# Fitting a helical minibinder to a subunit E domain protein

How do you grip a surface that mixes oily side chains, exposed loop backbone and charged lysines? Each calls for different chemistry, and a binder must supply it within a small space. That is the problem facing this 63-residue minibinder, whose target is a formylmethanofuran dehydrogenase subunit E domain-containing protein from Gammaproteobacteria.

Target: MNLATENANISIADNGELVSINCSDALTYHTGNAWFGVAIAFRALEVAANAFKNANQTWDRNQLTIVSAHPGPGVKDTIEYITHCISNQRFQLTEECKSSNACNSNMRFAWWISNDTHTAFINLRHNFIPTLFNELLDRLGTIDEKNSDQQDFKKLKQDLANNILQQPLPENFRCDLYRGSIKPEQLLTENLD

Starting binder: MSEEELKEKLRELIEEKDEFKMFRIFKEYYPKDFELFEKVFKELMKEDPEAEKFYKKIHELSV

Here is the predicted structure of the unmutated complex.
């Protein structure tokens, strides 16, 4: 697949030293083929970076904690590559996510990303994912899978991934930045609307 | 499921080339313990080059 990554960039501090990351770097880091999850997570983290920057709040790996409602391996690898939160033991899936199956229509595209003082709550807008996406997702790997479902899903994911990479972030994501932080010992999980 | 039980189950499915059962195991188990799943699968990829094809396939079918 060919993804339009050239304008998907994040700058993040690592103990005060800036690191610049393009989405293609995250795709290269990810050793599987979950490129759709990489693209979505990258743009979600870009939303977070912008929110903290615009509020003059610290955006540095040394303070970040993340709770994810999304169990996907591409999302996980992208979060780790950009923030180091998994290797630093500052990452958790929501309890609802851990108790349900991966890669079905109940999966949520939502994240809480905290520094020491603030939390960015980010979710993909409901209208970005068409009904067909969820129908295909629920059929894949089951007895109900149709002959064209894998190719149709791949094509749909390619179109959606390029849309998320190219369209303005506020068109596709909601972001609520608020005072308060999720601390590692206080990780909380909640379902999203 | 223990680490050894998961490893043996995945090894069997790779030998049988059963993509459907593999993907169903992935969908159910990955959110419960993705670190263990990744550890076990990466160990299997060191034992058998065919394991990498299944690893990439189940990730490609994911979201």
């Amino acid at each position: 697949m060919n993804l339009a990554t050239e304008n998907a960039n994040i700058s993040i501090a690592d103990n005060g030293e800036l690191v610049s990351i393009n989405c293609s770097d995250a795709l290269t880091y990810h050793t599987g083929n979950a490129w759709f999850g990489v693209a979505i997570a990258f743009r979600a983290l870009e939303v977070a970076a912008n929110a903290f920057k615009n509020a003059n709040q610290t955006w540095d790996r040394n303070q970040l904690t993340i709770v994810s409602a999304h169990p996907g391996p591409g999302v996980k690898d992208t979060i780790e590559y950009i923030t180091h939160c998994i290797s630093n033991q500052r990452f958790q899936l929501t309890e609802e996510c851990k108790s349900s199956n991966a890669c079905n229509s109940n999966m949520r595209f939502a994240w809480w990303i905290s520094n020491d003082t603030h939390t960015a709550f980010i979710n993909l807008r409901h209208n970005f994912i068409p009904t067909l996406f969820n129908e295909l997702l629920d059929r894949l790997g089951t007895i109900d899978e149709k002959n064209s479902d894998q190719q149709d899903f791949k094509k749909l994911k390619q179109d959606l991934a390029n849309n998320i990479l190219q369209q303005p972030l506020p068109e596709n994501f909601r972001c609520d930045l608020y005072r308060g932080s999720i601390k590692p010992e206080q990780l909380l999980t909640e379902n999203l609307d | 499921m223990s680490e050894e039980e998961l490893k043996e189950k995945l090894r069997e499915l790779i030998e049988e080339k059963d993509e459907f059962k593999m993907f169903r195991i992935f969908k159910e188990y990955y959110p419960k313990d993705f670190e263990l799943f990744e550890k076990v699968f990466k160990e299997l990829m060191k034992e058998d080059p065919e394991a990498e094809k299944f690893y990439k396939k189940i990730h490609e079918l994911s979201v």

All structures and binding changes here come from computation, with nothing measured at the bench. Each design mutates the running best, initially the starting binder.

## Leucine 61 to valine

True or false: this mutation weakens binding.

Prediction: True, and greatly. In the binder's fourth helix, Leu61 rests against target Gln150. Valine meets target Leu140 instead, while binder Lys27 stops packing against target Ala102. Valine is shorter and branches near the backbone, which may suit this helical position poorly.

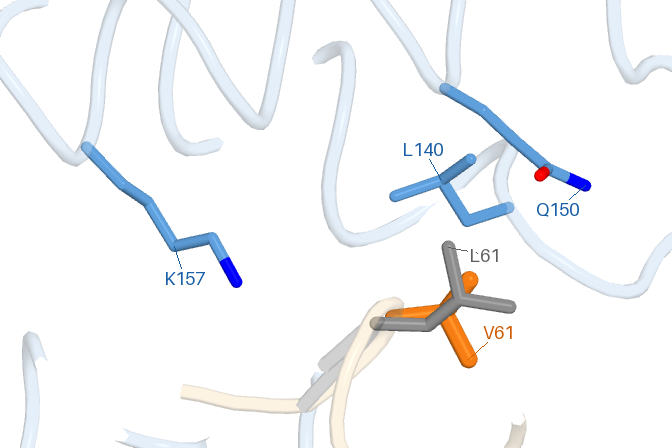
Leucine 61 to valine, with the old side chain gray, the new one orange, and target Leu140, Gln150 and Lys157 blue. Only one of the repeated predictions is pictured each time, with dashes for its possible hydrogen bonds; the text follows the consensus of the predictions, so the two can differ.

## Phenylalanine 26 to arginine, leucine 61 to phenylalanine

Does this design bind more tightly or more loosely than the running best?

Prediction: Much more loosely. Binder Phe26 normally covers target Pro73, and binder Leu61 meets target Gln150. The mutant cannot be placed reliably. Putting a charge against proline's nonpolar ring is plausibly costly, but either mutation could be responsible.

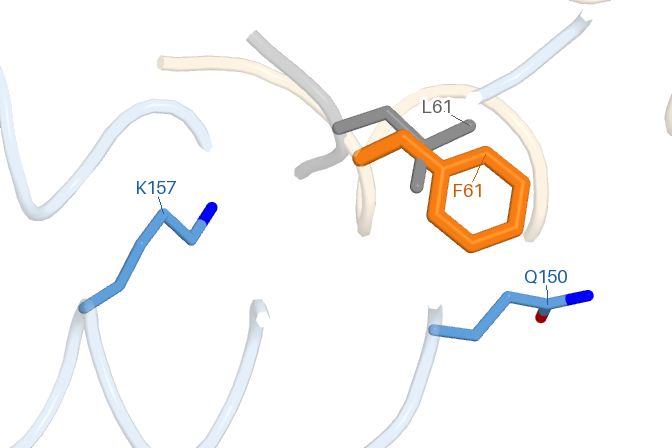
Leucine 61 to phenylalanine, near target Gln150 and Lys157.

## Histidine 59 to lysine, glutamate 60 to glutamine

What is this pair's effect on binding?

Prediction: Negative, and strongly so. Binder His59 nestles among target His30, Gly32, Asn33, Ala34 and Pro73, while binder Glu60 forms a salt bridge with target Lys154. The mutations remove both a flat ring and a complementary charge, and no dependable binding arrangement emerges.

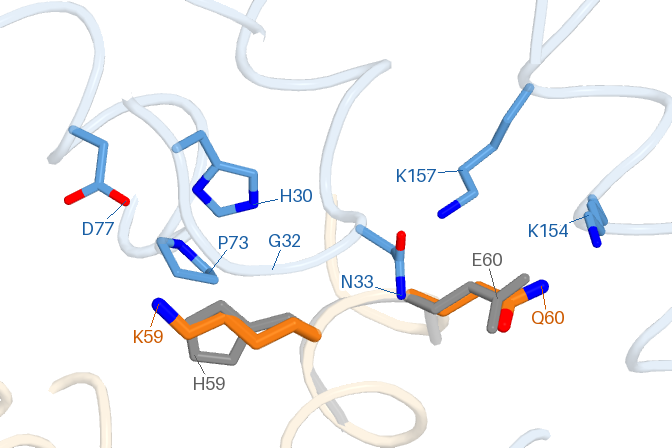
Histidine 59 to lysine and glutamate 60 to glutamine, near target His30, Asn33, Pro73 and Lys154.

## Tyrosine 30 to isoleucine, valine 63 to leucine

If we make these mutations, do we lose affinity?

Prediction: Yes, it falls sharply. Binder Tyr30 lies against target Pro71 and Pro73, and the binder's terminal Val63 occupies a pocket that includes target Phe36, Met107 and Leu137. The new placement is uncertain, so lost ring packing and a crowded pocket are only possible explanations.

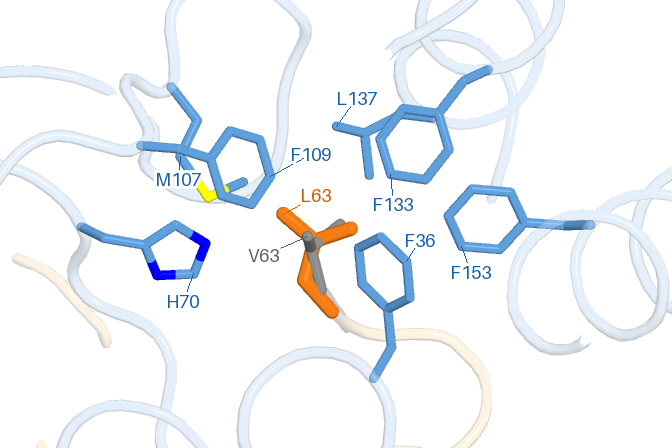
Valine 63 to leucine, among target Phe36, Met107, Phe133 and Leu137.

## Lysine 56 to tyrosine

Imagine the running best with only this change. How would its affinity compare?

Prediction: Lower. Tyrosine keeps lysine's contact with target Asn33, reaches target Gly32 and hydrogen bonds to the backbone of target Thr31. Elsewhere, binder Phe23 loses target Gly141. The added local contacts do not explain the decline.

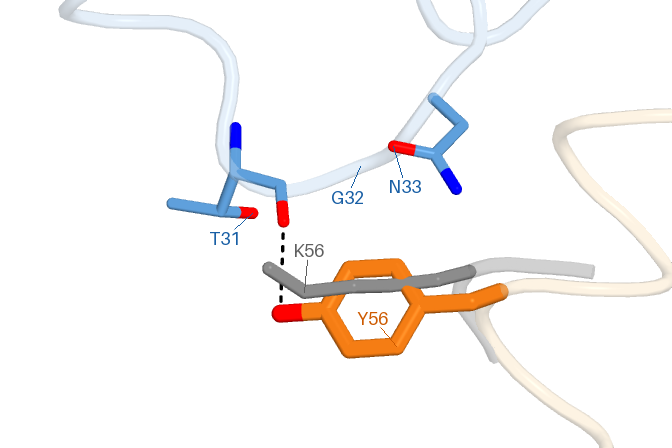
Lysine 56 to tyrosine, beside target Thr31, Gly32 and Asn33.

## Phenylalanine 34 to isoleucine

True or false: this mutation would favor binding.

Prediction: False; it would heavily disfavor it. From the binder's third helix, Phe34 spans target Lys76, Ile86, Phe91 and Leu93. Isoleucine retains only Lys76. Being hydrophobic is apparently insufficient without the ring's reach and breadth.

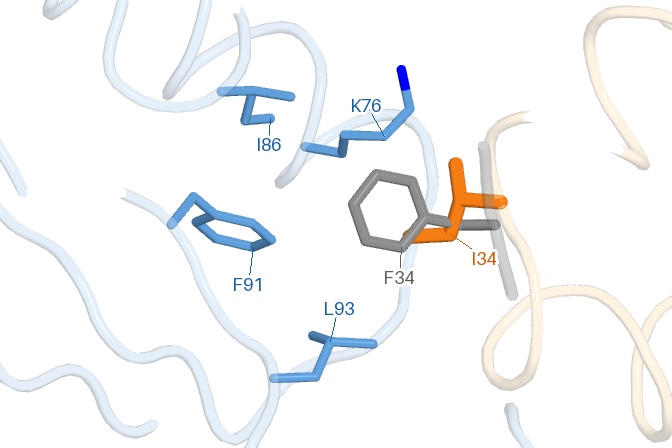
Phenylalanine 34 to isoleucine, facing target Lys76, Ile86, Phe91 and Leu93.

## Valine 63 to glycine

True or false: ending the binder in glycine weakens binding.

Prediction: True. Valine fits against target Phe36, Met107, Phe109, Phe133, Leu137 and Phe153, whereas glycine only skims the pocket. Binder His59 also loses target Ala34. Leaving this oily hollow unfilled is the likely cost.

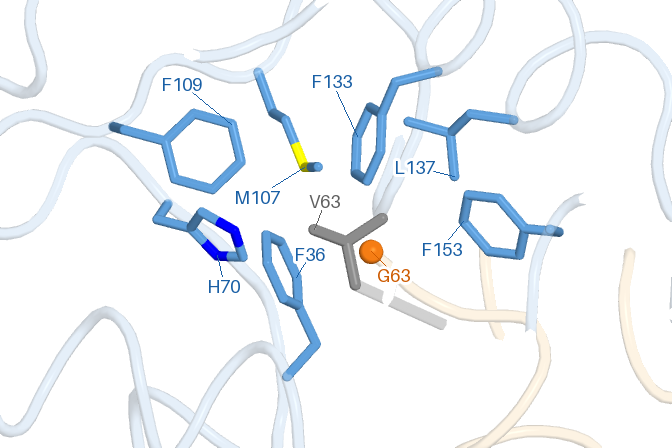
Valine 63 to glycine, among target Phe36, Met107, Leu137 and Phe153.

## Arginine 24 to leucine, serine 62 to tryptophan

Relative to the running best, is this a tighter or a looser binder?

Prediction: Tighter. Binder position 24 only grazes target Gly141 before and after. Binder Trp62 keeps serine's backbone hydrogen bond to target Lys157, adds packing against target Pro71, Pro73 and Cys103, and hydrogen bonds to that cysteine's backbone.

Binder Glu38 gains a salt bridge with target Lys76, though it also nears the like-charged target Asp77. Binder Lys27 and Pro31 lose target Ala102. A broad ring covering prolines plausibly explains the gain, although neither mutation is tested alone. Both carry forward in the new running best.

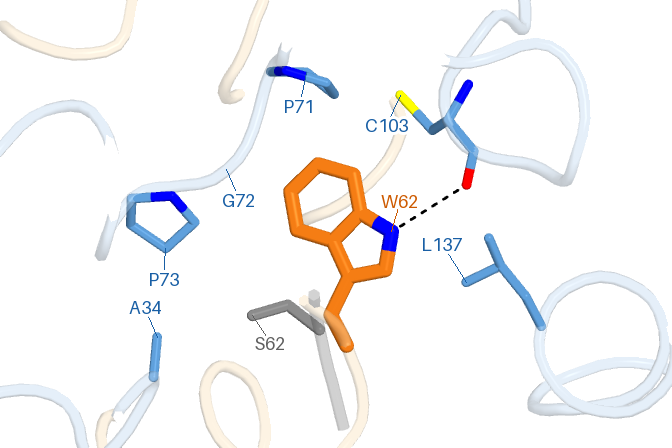
Serine 62 to tryptophan, beside target Pro71, Pro73 and Cys103.

## Phenylalanine 34 to methionine, lysine 56 to leucine

What is the effect on binding?

Prediction: Negative, by a wide margin. Binder Met34 touches target Lys76 and Leu93 but gives up target Ile86 and Phe91, and binder Glu38 loses its salt bridge. Binder Leu56 preserves contact with target Gly32 and Asn33. The missing ring is again a suspect, though the lost lysine may contribute.

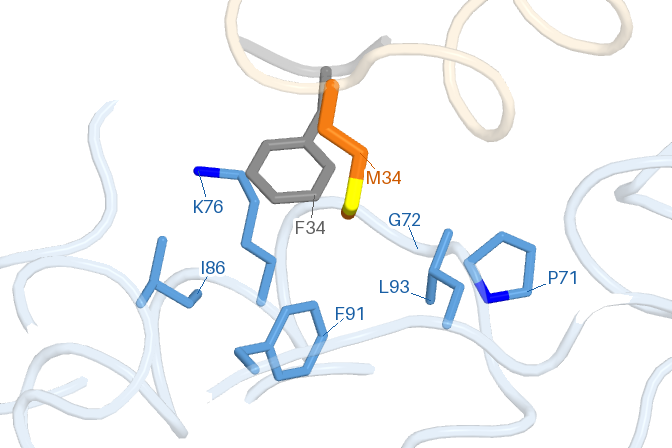
Phenylalanine 34 to methionine, near target Lys76, Ile86, Phe91 and Leu93.

## Lysine 27 to isoleucine

Does this mutation cost us affinity?

Prediction: Yes, a great deal. Lys27, in the binder's second helix, only brushes target Cys103 and Leu140 in the running best, yet the isoleucine version has no trustworthy bound position. Such light contacts do not account for the loss.

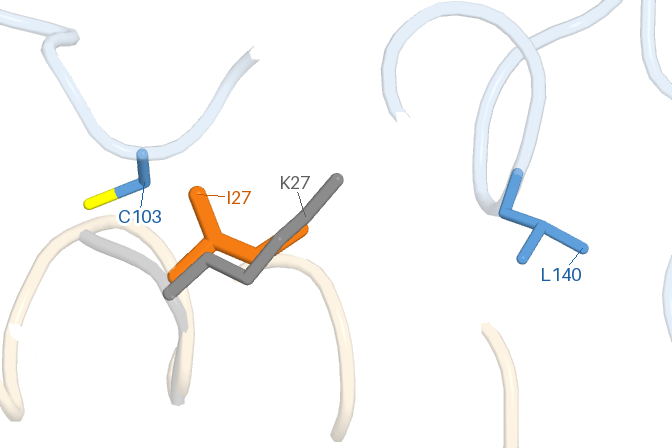
Lysine 27 to isoleucine, overlaid on the earlier design's pose beside target Cys103 and Leu140.

## Glutamate 60 to histidine, valine 63 to tryptophan

Picture the running best with just these mutations. How does affinity compare?

Prediction: Far lower. Binder Glu60 pairs with target Lys154, while binder Val63 shares a backbone hydrogen bond with target Gly37 and touches target His70, Met107 and Leu137. The mutant's placement is unresolved. Losing the charge, overfilling the pocket, or both could be responsible.

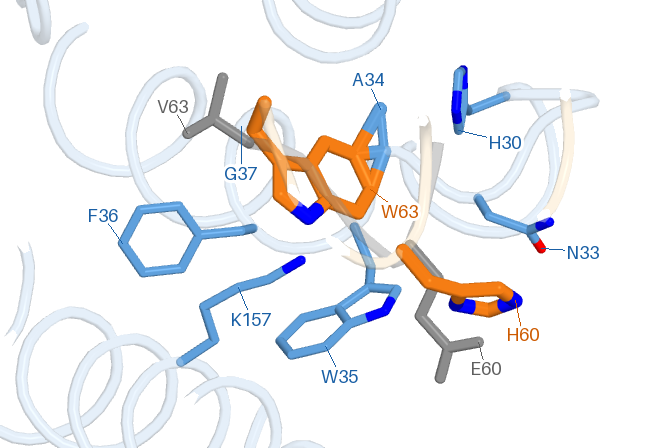
Glutamate 60 to histidine and valine 63 to tryptophan, near target Asn33, Phe36, Gly37 and Lys157.

## Leucine 61 to tryptophan

True or false: tryptophan here would favor binding.

Prediction: False; binding suffers badly. Tryptophan keeps leucine's packing against target Gln150 and adds a hydrogen bond to it. Neighboring binder Trp62, however, loses its hydrogen bond to target Cys103. The bulk may shift the binder's tail, though the contacts only partly explain so large a drop.

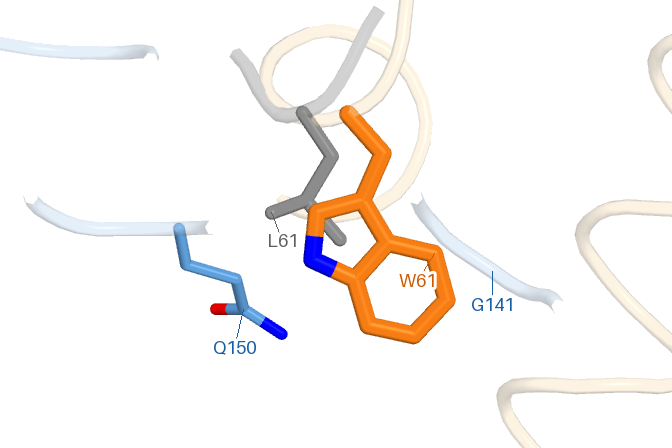
Leucine 61 to tryptophan, near target Gly141 and Gln150.

## Glutamate 35 to phenylalanine

True or false: this design is a weaker binder.

Prediction: True, much weaker. Binder Glu35 makes only glancing contact with target Ile86, and the mutant finds no convincing fit. An oily ring replaces a water-loving charge, but the contacts leave the cause open.

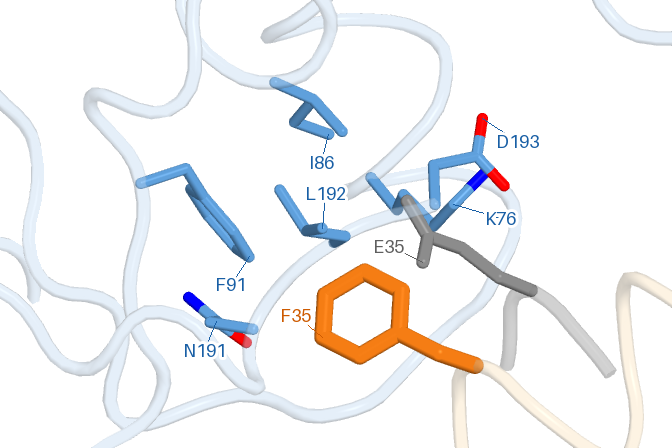
Glutamate 35 to phenylalanine, near target Lys76, Ile86 and Phe91.

## Glutamate 60 to glutamine

With this mutation alone, is binding tighter or looser?

Prediction: Far looser. Glutamine preserves the backbone hydrogen bond to target Lys157 but loses the salt bridge to target Lys154. Because the side chains are nearly the same size, this points to the negative charge as the important feature.

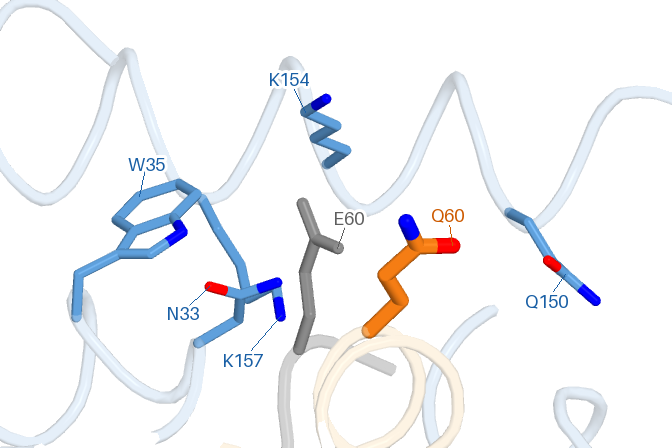
Glutamate 60 to glutamine, beside target Asn33, Lys154 and Lys157.

## Leucine 61 to methionine

What effect does this have on binding?

Prediction: Positive. Leucine's packing against target Gln150 gives way to faint contacts with target Leu140, Gln150, Phe153 and Lys157. These hardly explain the gain, but a flexible, unbranched chain may settle where branched or bulky ones fit less easily. Met61 joins Leu24 and Trp62 in the running best.

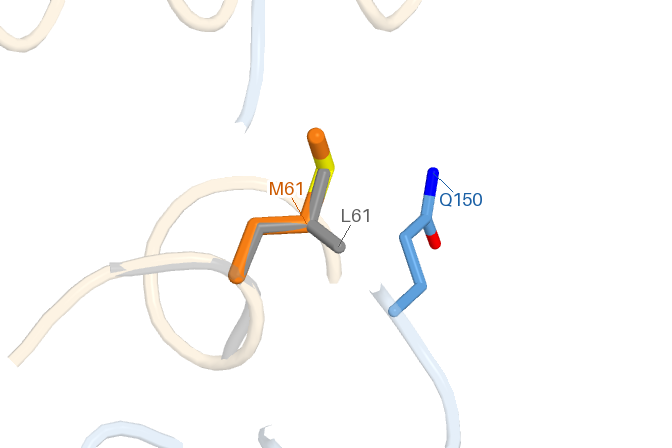
Leucine 61 to methionine, beside target Gln150.

## Lysine 56 to leucine, tryptophan 62 to serine

If we make both mutations, do we lose affinity?

Prediction: Yes, it falls. Binder Leu56 still meets target Gly32 and Asn33, but serine gives up the packing against target Pro71, Pro73 and Cys103. Binder Glu38 loses its salt bridge, while contacts with target Ala102 return. This fits a useful role for tryptophan without isolating it.

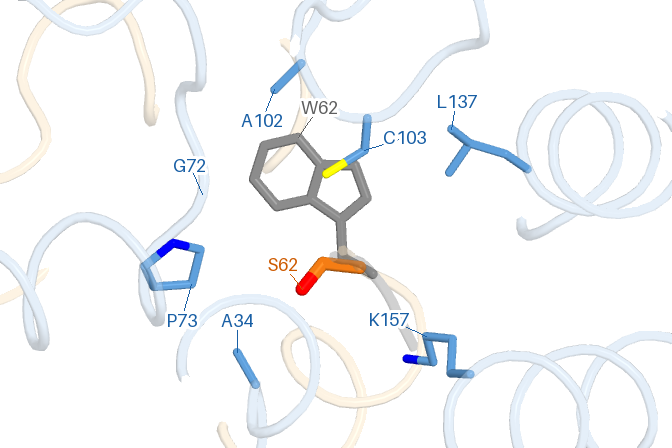
Tryptophan 62 to serine, near target Pro73, Ala102 and Cys103.

## Tyrosine 55 to valine, lysine 56 to asparagine

Imagine changing only these neighbors. How would affinity compare with the running best?

Prediction: Lower. Both original side chains touch target Gly32. Binder Val55 has no consistent target contact, and binder Asn56 keeps only target Asn33. The shorter pair probably covers this loop less well.

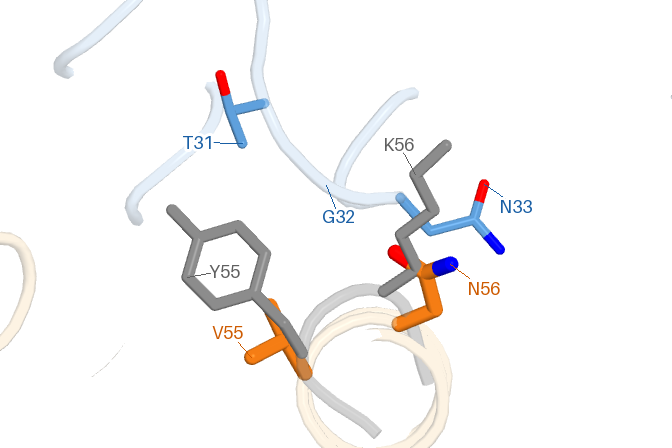
Tyrosine 55 to valine and lysine 56 to asparagine, beside target Thr31, Gly32 and Asn33.

## Phenylalanine 23 to aspartate, lysine 27 to asparagine

True or false: this pair would favor binding.

Prediction: False; it would strongly disfavor it. Binder Phe23 covers target Leu140 and Gly141, while binder Lys27 now touches target Cys103 and hydrogen bonds to the backbone of target Leu140. The mutant's position is uncertain, but short polar replacements plausibly lack both the oily surface and the reach.

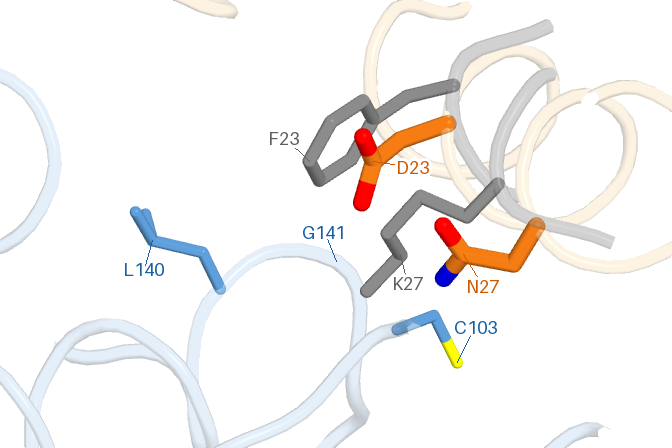
Phenylalanine 23 to aspartate and lysine 27 to asparagine, overlaid on the earlier design's pose near target Cys103, Leu140 and Gly141.

## What this target wants

The best design overall carries arginine 24 to leucine, leucine 61 to methionine and serine 62 to tryptophan. It is predicted to bind better than the start, with a confidently modelled interface.

Final binder: MSEEELKEKLRELIEEKDEFKMFLIFKEYYPKDFELFEKVFKELMKEDPEAEKFYKKIHEMWV

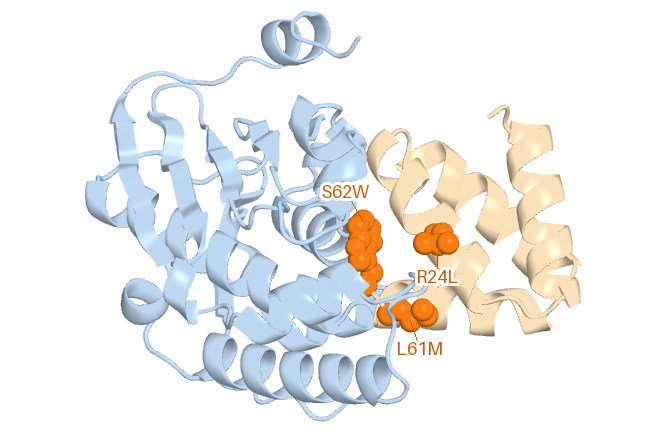
The final complex, with the target pale blue, the binder pale orange and side chains that differ from the start as orange spheres.

At the binder's tail, the predictions favor a negative charge at 60 for target Lys154, flexible methionine at 61, tryptophan at 62 against the target's prolines (introduced alongside leucine at 24), and compact valine at 63 for the hydrophobic pocket.

Along the binder's helices, they favor an aromatic ring at 34 and lysines at 27 and 56. They also support keeping binder Phe23, Phe26, Tyr30, Tyr55 and His59, though that evidence comes from paired mutations.

The predictions argue against neutralizing binder position 60, putting valine or tryptophan at 61, emptying the pocket at 63, or placing phenylalanine at 35. Across these computed designs, a lightly touching residue is not necessarily free to change, and an extra hydrogen bond does not guarantee tighter binding.